Engineer: A cysteine near the end of a helix, the only one in the sequence, marks this site on a bacterial BolA family transcriptional regulator. The binder is an antibody Fv, numbered sequentially along each chain.

Target: MNYVHKIDKLLRECFEPIFLEVIDESELHRGHTGFKEGTQTHFKILISAKIFEKMPRVARERAIHKALGSSIMQDIHALSIKFQ

Starting design: VH: DVQLQESGPSLVKPSQTLSLTCSVTGDSIINFQWSWIRKFPGNRLEYMGFVSVSGSTHYNPSLKSRISITRDTSKNQYYLDLNSVTTEDTATYYCANHQLEYWGQGTLVTVSA VL: DIVLTQSPATLSVTPGNSVSLSCRASQSVSDELHWYQQKSHESPRLLIKYASSLESGIPSRFSGSGSGTDFTLSINSVETEDFGMYFCQQSESRPRTFGGGTKLEIK

The predicted pose of the binder on its target:
Amino acid sequence: MNYVHKIDKLLRECFEPIFLEVIDESELHRGHTGFKEGTQTHFKILISAKIFEKMPRVARERAIHKALGSSIMQDIHALSIKFQ
Amino acid sequence: DVQLQESGPSLVKPSQTLSLTCSVTGDSIINFQWSWIRKFPGNRLEYMGFVSVSGSTHYNPSLKSRISITRDTSKNQYYLDLNSVTTEDTATYYCANHQLEYWGQGTLVTVSA
Amino acid sequence: DIVLTQSPATLSVTPGNSVSLSCRASQSVSDELHWYQQKSHESPRLLIKYASSLESGIPSRFSGSGSGTDFTLSINSVETEDFGMYFCQQSESRPRTFGGGTKLEIK
Repeated sequence: MNYVHKIDKLLRECFEPIFLEVIDESELHRGHTGFKEGTQTHFKILISAKIFEKMPRVARERAIHKALGSSIMQDIHALSIKFQ
Repeated sequence: DVQLQESGPSLVKPSQTLSLTCSVTGDSIINFQWSWIRKFPGNRLEYMGFVSVSGSTHYNPSLKSRISITRDTSKNQYYLDLNSVTTEDTATYYCANHQLEYWGQGTLVTVSA
Repeated sequence: DIVLTQSPATLSVTPGNSVSLSCRASQSVSDELHWYQQKSHESPRLLIKYASSLESGIPSRFSGSGSGTDFTLSINSVETEDFGMYFCQQSESRPRTFGGGTKLEIK
């Protein structure tokens, strides 16, 4: 239900970010494929962490997906990640 | 897919260090957080701790400074060291990912004189 | 530590009947309550995440409900493969903790 909180908590546990903001962008995608009224379907992550300096972008995204786990990844429709 | 296998001694003497290895196949451990869990006789489960992607560790306070979780990314392995064991540390030990979705088969460690 | 109290400790059921297993937390865990099955000589198997989210590959006869402190795992029309131990686990507060388990056995 509170996916912003779940995502924020997991990313802080796993990466110890210098900066982290999790944004529910579900309303911005009204009328697009995968939008469902009244649900949390589209999220944006703004993140910077020291460990990411050692990782190529594809590895960073894989690590984030694995940190969230299959349950969250199956329940959300879209995840956008911006590295700071 | 991702598979985990615990290994190490099945018998450890009191006051010694219990050392276990979790070997991971199917993905690189740098992409995951790894946890250790144990199951005591009588079916009580205890979450022991995990190591994060950054290498930071997070331990159950009940284990205080006795526990150490480390990793070797070149071998794709995680490790558990539990110091100063007593017979109360007799348990089946599991490794699992942070979200506890994938578990190893478990290894029984008996602490006995 | 958050204590999770599971009841009953043992539940005897005839295959085909439905059952409910209880997990009560000593303080609110929101929806951060998960359910596992463990059969003899096997590792725990995740059934339900976040109180009510059924894991992929788990039969739809399993369902979870509750929030805060009171949670229920329901099994509609129990099958012979369902017998074993069931554990709840919370991830709201560190350390993560498990309930004491409910043994589901054939009547």

What should I know first?

Analyst: The site is mostly helical, with target Cys14 lying between Glu13 and Phe15. Every structure and outcome here is a model's prediction, and none is a laboratory measurement.

Engineer: What does light-chain E92K+R94N do? Glu92's backbone hydrogen-bonds to target Lys9, and Arg94 forms a salt bridge with target Glu13.

Analyst: Predicted binding is about the same, so the starting design remains the incumbent. Lys92 keeps the backbone bond. Asn94 hardly reaches Glu13, but light-chain Arg96 takes over the bridge, which may compensate.

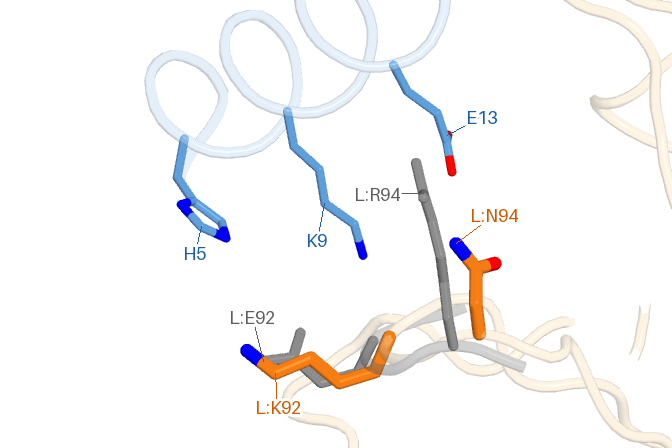
Light-chain E92K+R94N near target Lys9 and Glu13, with old side chains gray, new ones orange and target residues blue. The close-ups each come from a single predicted structure, whose polar contacts are dashed; a bond that most other predictions lack is treated as absent in the text.

Engineer: And heavy-chain D27S with light-chain Y50G? Asp27 pairs with target Arg62, while Tyr50 rests against target Lys6 and Ile72.

Analyst: Predicted binding is much weaker, and the incumbent stays. The model cannot place this variant with confidence. Losing a salt bridge and an aromatic surface together may be too much, though their shares are unknown.

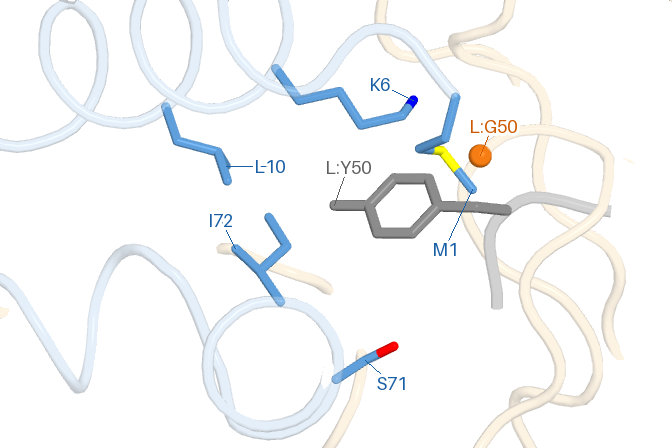
Light-chain Y50G with target Lys6, Ser71 and Ile72.

Engineer: How about heavy-chain Q99L with light-chain S53N? Gln99 lies against target Leu10 and Leu68, bonding to the latter's backbone. Ser53 grazes target Ser71 and Asp75.

Analyst: The pair is predicted to improve binding and becomes the incumbent. Leu99 makes only light contacts, while Asn53 hydrogen-bonds to both Ser71 and Asp75. Its longer reach and ability to donate and accept bonds may help, but neither replacement is isolated.

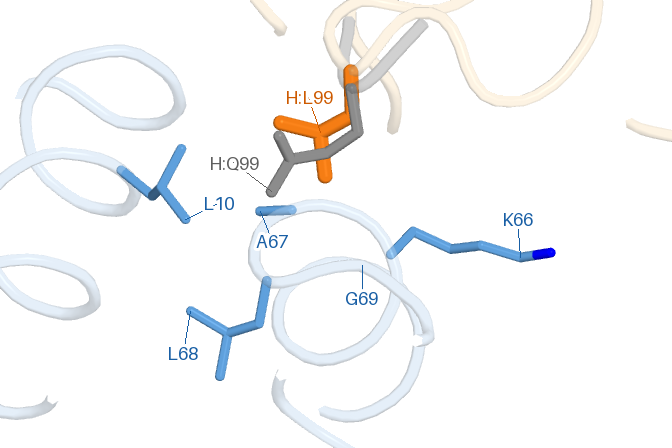
Heavy-chain Q99L with target Leu10 and Lys66 through Gly69.

Engineer: What about light-chain Y50F+N53T? Tyr50 now touches target Met1, Lys6, Ser71 and Ile72, and Asn53 has those two hydrogen bonds.

Analyst: This variant is dropped, as predicted binding is far weaker. Phe50 loses Ser71, Thr53 loses both bonds, and heavy-chain Glu101 loses one to target Ser70. The polar network around these serines seems to suffer.

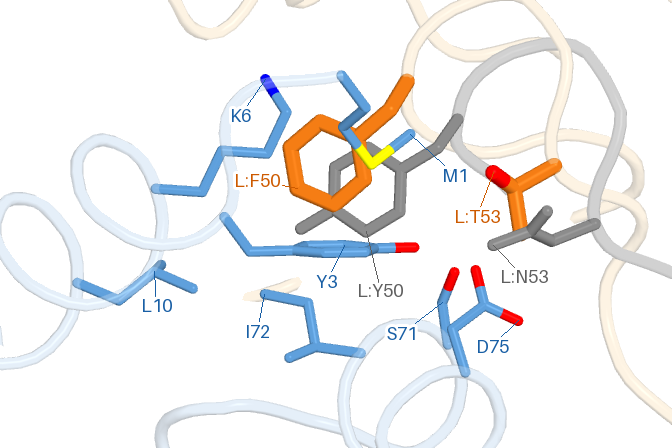
Light-chain Y50F+N53T with target Met1, Lys6, Ser71, Ile72 and Asp75.

Engineer: And light-chain N53W alone, at the same link to target Ser71 and Asp75?

Analyst: It is predicted to impair binding, so Asn53 stays. Tryptophan leans on target Met1 and Asp75 without hydrogen bonds, and heavy-chain Glu101 lets go of target Ser70. The large ring probably disturbs this polar patch.

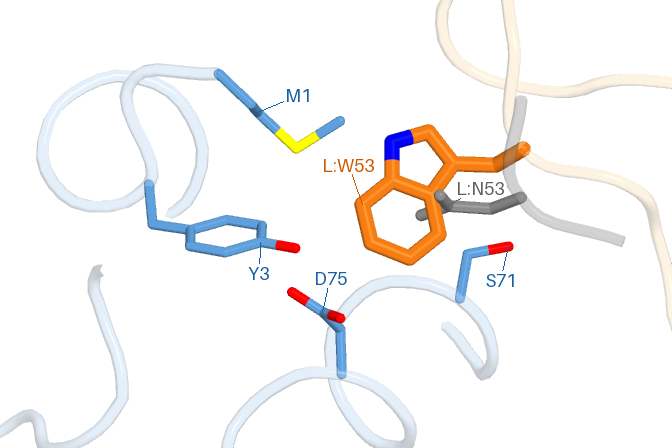
Light-chain N53W with target Met1, Ser71 and Asp75.

Engineer: What happens with heavy-chain L99G? Leu99 just brushes target Leu10 and Lys66 through Gly69.

Analyst: Predicted binding is weaker, and leucine is retained. Glycine makes no lasting contact. Even a loosely fitting side chain may fill useful space, or glycine may make the loop too flexible.

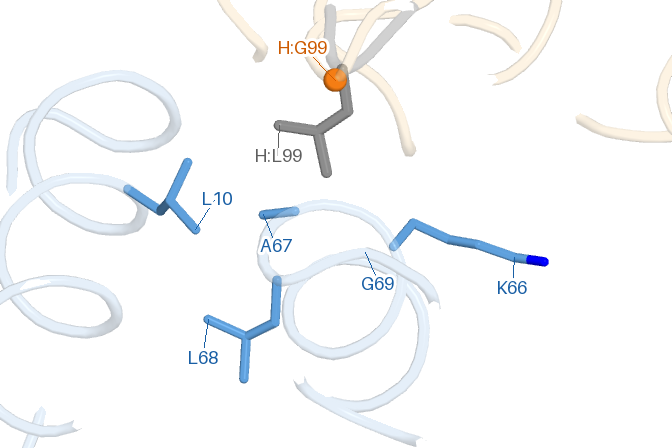
Heavy-chain L99G with target Leu10, Ala67 and Leu68.

Engineer: And heavy-chain S52N? Ser52 sits against target Cys14.

Analyst: Predicted binding is stronger, making this the incumbent. Asn52 keeps that contact and adds hydrogen bonds to target Glu16 and the Glu13 backbone. Heavy-chain Ser54 shifts its bond from Glu16 to the target Phe15 backbone. Better filling of the space could matter as much as the bonds.

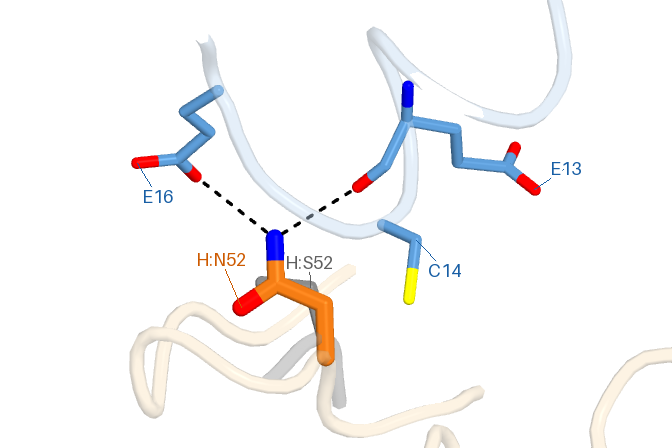
Heavy-chain S52N with target Glu13, Cys14 and Glu16.

Engineer: How does light-chain E32Y fare? Glu32 only skims target Lys6 and Lys9 here.

Analyst: There is little change in predicted binding, so Glu32 remains. Tyrosine lies against both lysines, but light-chain Ser91 loses its backbone bond to Lys9, perhaps cancelling the gain.

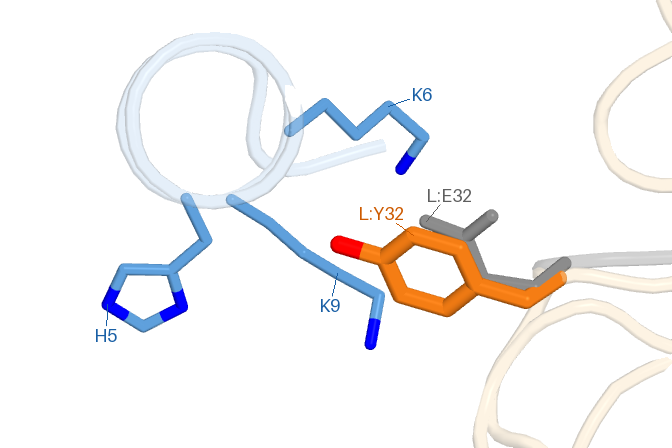
Light-chain E32Y with target Lys6 and Lys9.

Engineer: What of heavy-chain V53I with light-chain S30D? Val53 contacts target Cys14, Phe15 and Ile51, with a backbone-to-backbone bond to Cys14. Ser30 grazes target Met1.

Analyst: Predicted binding holds level, and neither is adopted. Ile53 trades Cys14 for target Met55, apparently an even exchange, and Asp30 has no steady partner.

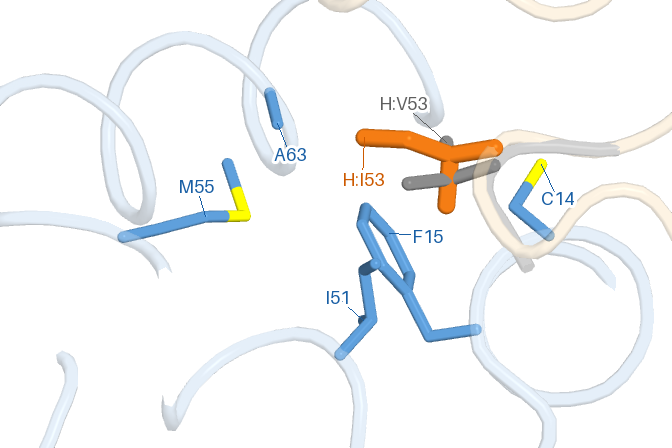
Heavy-chain V53I with target Cys14, Phe15, Ile51 and Met55.

Engineer: And light-chain S30D+N53D? Ser30 has that faint contact with target Met1, and Asn53 bonds to target Ser71 and Asp75.

Analyst: The combination is predicted to impair binding and is set aside. Asp30 again finds no partner. Asp53 keeps Ser71 but puts a negative charge beside Asp75, and two bonds to target Ser70 disappear. Repulsion is the likelier cause, since S30D was tolerated in the previous variant.

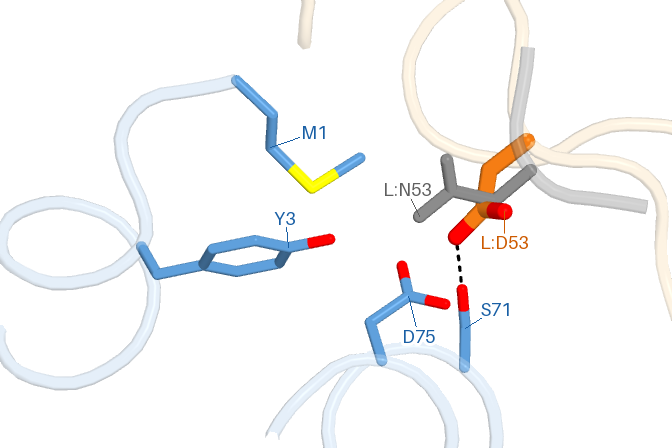
Light-chain N53D with target Ser71 and Asp75.

Engineer: What about heavy-chain E101S with light-chain Y50F? Glu101 bonds to target Ser70's backbone and side chain, and Tyr50 touches target Lys6, Ser71 and Ile72.

Analyst: Predicted binding is much weaker, so the incumbent stands. Ser101 loses hold of the target, probably being too short, and Phe50 touches target Met1 but again loses Ser71. Both variants with Y50F fare badly, which casts suspicion on losing the hydroxyl, but each includes another replacement.

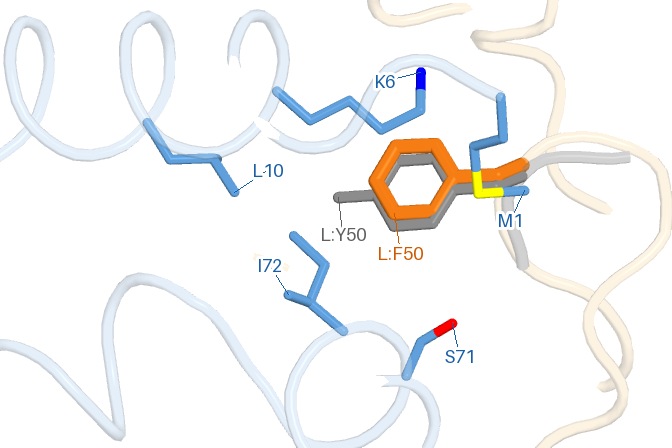
Light-chain Y50F with target Met1, Lys6, Ser71 and Ile72.

Engineer: And heavy-chain N52L with light-chain S30L? Asn52 engages target Glu13, Cys14 and Glu16, while Ser30 skims target Met1.

Analyst: Predicted binding is essentially unchanged, and the incumbent is kept. Leu52 touches only Cys14, Leu30 has no stable contact, and heavy-chain Val53 loses target Cys14 and Phe15. The contacts don't explain this tolerance, though it suggests that Asn52's hydrogen bonds are not essential.

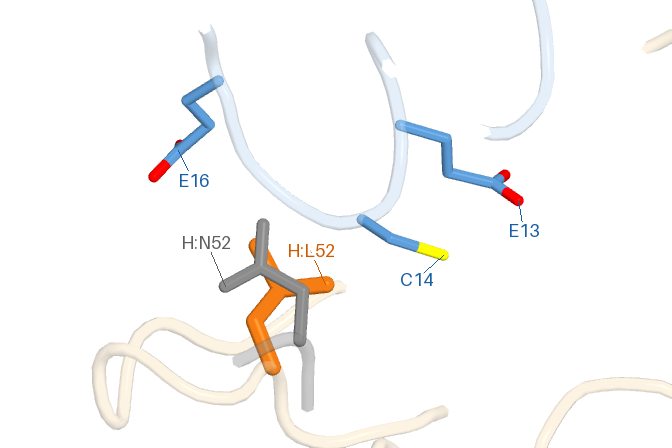
Heavy-chain N52L with target Glu13, Cys14 and Glu16.

Engineer: What does heavy-chain V53I do alone, where valine meets target Cys14, Phe15 and Ile51?

Analyst: It leaves predicted binding about where it was, so valine stays. Isoleucine again reaches target Met55 and gives up Cys14. This greasy patch seems to accept either side chain.

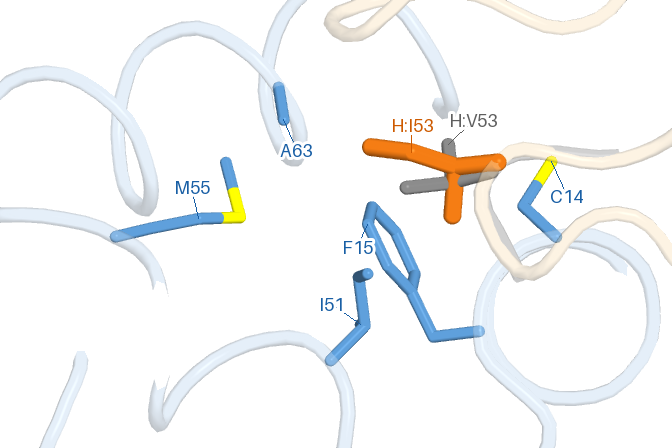
Heavy-chain V53I alone, with target Cys14, Phe15, Ile51 and Met55.

Engineer: How about heavy-chain S56E with light-chain R94K? Ser56 hydrogen-bonds to target Glu16, and Arg94 pairs with target Glu13.

Analyst: Predicted binding is similar, and the incumbent continues. Glu56 merely rests against Glu16, and Lys94 scarcely reaches Glu13. Neither original bond appears critical.

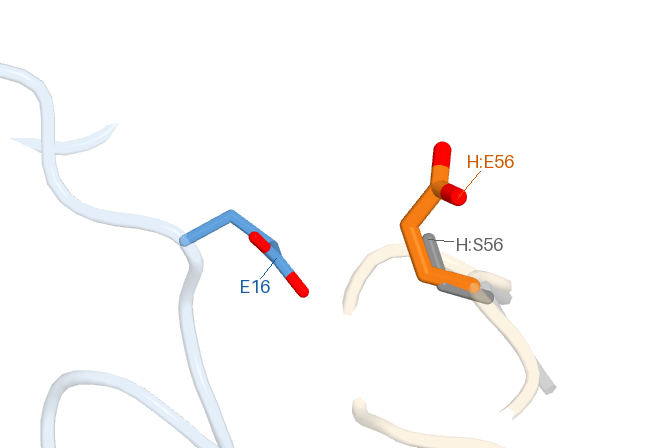
Heavy-chain S56E with target Glu16.

Engineer: And heavy-chain S54V+H98F? Ser54 bonds to the target Phe15 backbone, and His98 currently has no steady contact.

Analyst: Together they are predicted to improve binding, and both join the incumbent. Val54 nestles against target Phe15, Glu16 and Ile51, while Phe98 lies on target Glu13. The added nonpolar contact plausibly outweighs the lost hydrogen bond and light-chain Arg96's lost bridge to Glu13. The credit cannot be divided.

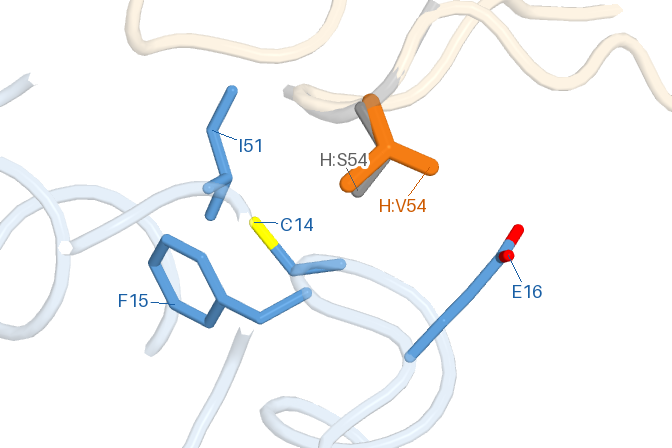
Heavy-chain S54V with target Phe15, Glu16 and Ile51.

Engineer: What about heavy-chain F32Y+Q33A? Phe32 covers target Arg62, Ala63 and Lys66, and Gln33 touches target Cys14.

Analyst: With predicted binding roughly equal, neither is carried forward. Tyr32 keeps only Lys66, and Ala33 hardly meets Cys14. Heavy-chain Phe98 now reaches that cysteine, possibly making up the loss.

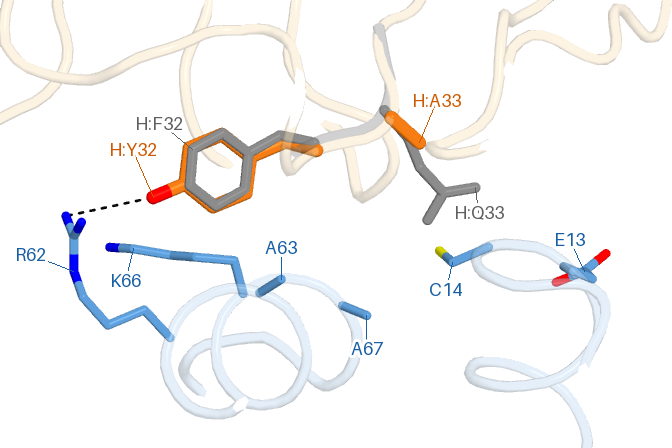
Heavy-chain F32Y+Q33A with target Cys14, Arg62, Ala63 and Lys66.

Engineer: And heavy-chain V53L with light-chain E55M? Val53 contacts target Cys14, Phe15 and Ile51, and Glu55 hydrogen-bonds to target Ser70.

Analyst: Here predicted binding is weaker, so the incumbent holds. Leu53 loses Ile51, and the light-chain methionine only brushes target Ser70 and Ser71. Either the changed branching or the missing carboxylate could be responsible.

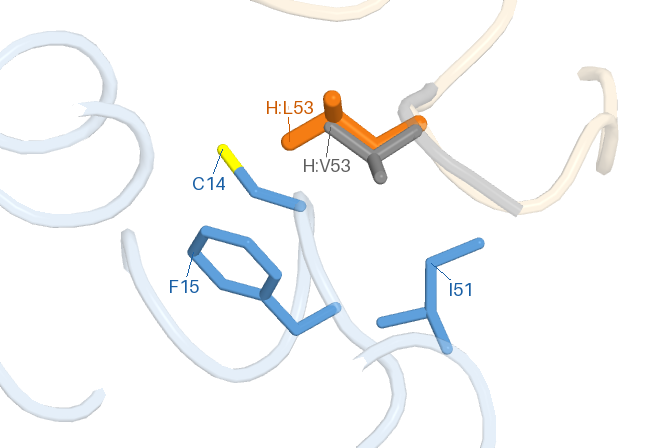
Heavy-chain V53L with target Cys14, Phe15 and Ile51.

Engineer: What does heavy-chain E101Q do? Glu101 has its two hydrogen bonds to target Ser70.

Analyst: The replacement is predicted to impair binding and is not kept. Gln101 makes neither bond, and light-chain Glu55 loses its own to Ser70. Glutamine is nearly the same size, so the charged carboxylate, a stronger acceptor, is probably what counts.

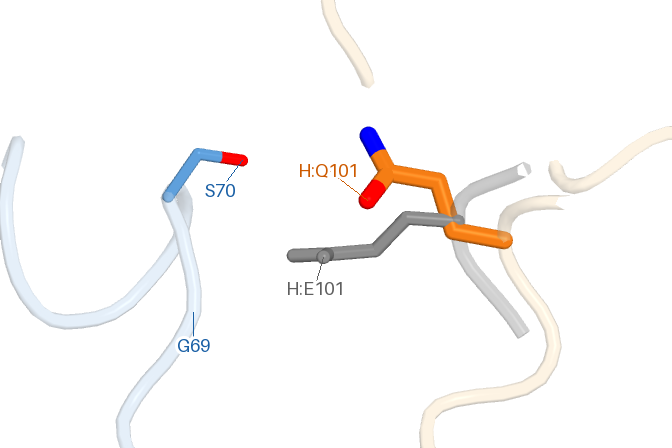
Heavy-chain E101Q with target Gly69 and Ser70.

Engineer: Which design comes out best overall?

Analyst: The incumbent, with heavy-chain S52N+S54V+H98F+Q99L and light-chain S53N. Its predicted binding is far stronger than the starting design's, and its interface is modelled with confidence.

Final design: VH: DVQLQESGPSLVKPSQTLSLTCSVTGDSIINFQWSWIRKFPGNRLEYMGFVNVVGSTHYNPSLKSRISITRDTSKNQYYLDLNSVTTEDTATYYCANFLLEYWGQGTLVTVSA VL: DIVLTQSPATLSVTPGNSVSLSCRASQSVSDELHWYQQKSHESPRLLIKYASNLESGIPSRFSGSGSGTDFTLSINSVETEDFGMYFCQQSESRPRTFGGGTKLEIK

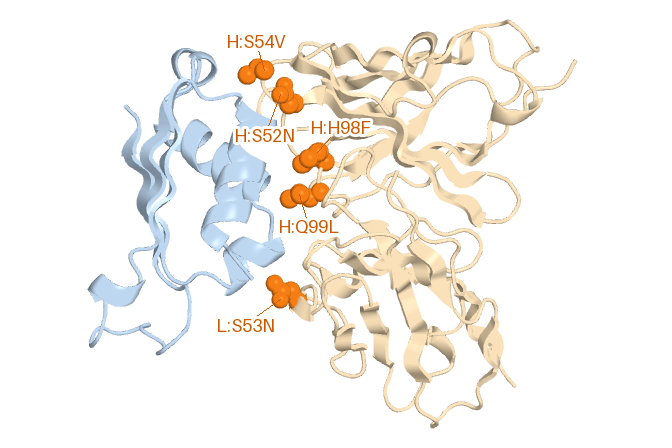
The whole final complex, with the target pale blue, the binder pale orange and the side chains that differ from the start as orange spheres.

Engineer: So what does this target want from a binder?

Analyst: The predictions favor a polar network around target Ser70, Ser71 and Asp75: glutamate at heavy-chain 101, a small neutral amide at light-chain 53 and, less certainly, tyrosine at light-chain 50 and glutamate at light-chain 55.

Around target Cys14, Phe15 and Ile51, they favor close packing: asparagine or perhaps leucine at heavy-chain 52, valine or isoleucine at 53, and valine at 54 together with phenylalanine at 98. Heavy-chain 99 does better with leucine than glycine. Heavy-chain Asp27's bridge to target Arg62 may be worth keeping, while the side-chain bonds of heavy-chain 56 and light-chain 94 look replaceable.

They disfavor a bulky ring or negative charge facing target Asp75, and removal of the carboxylates that hold target Ser70.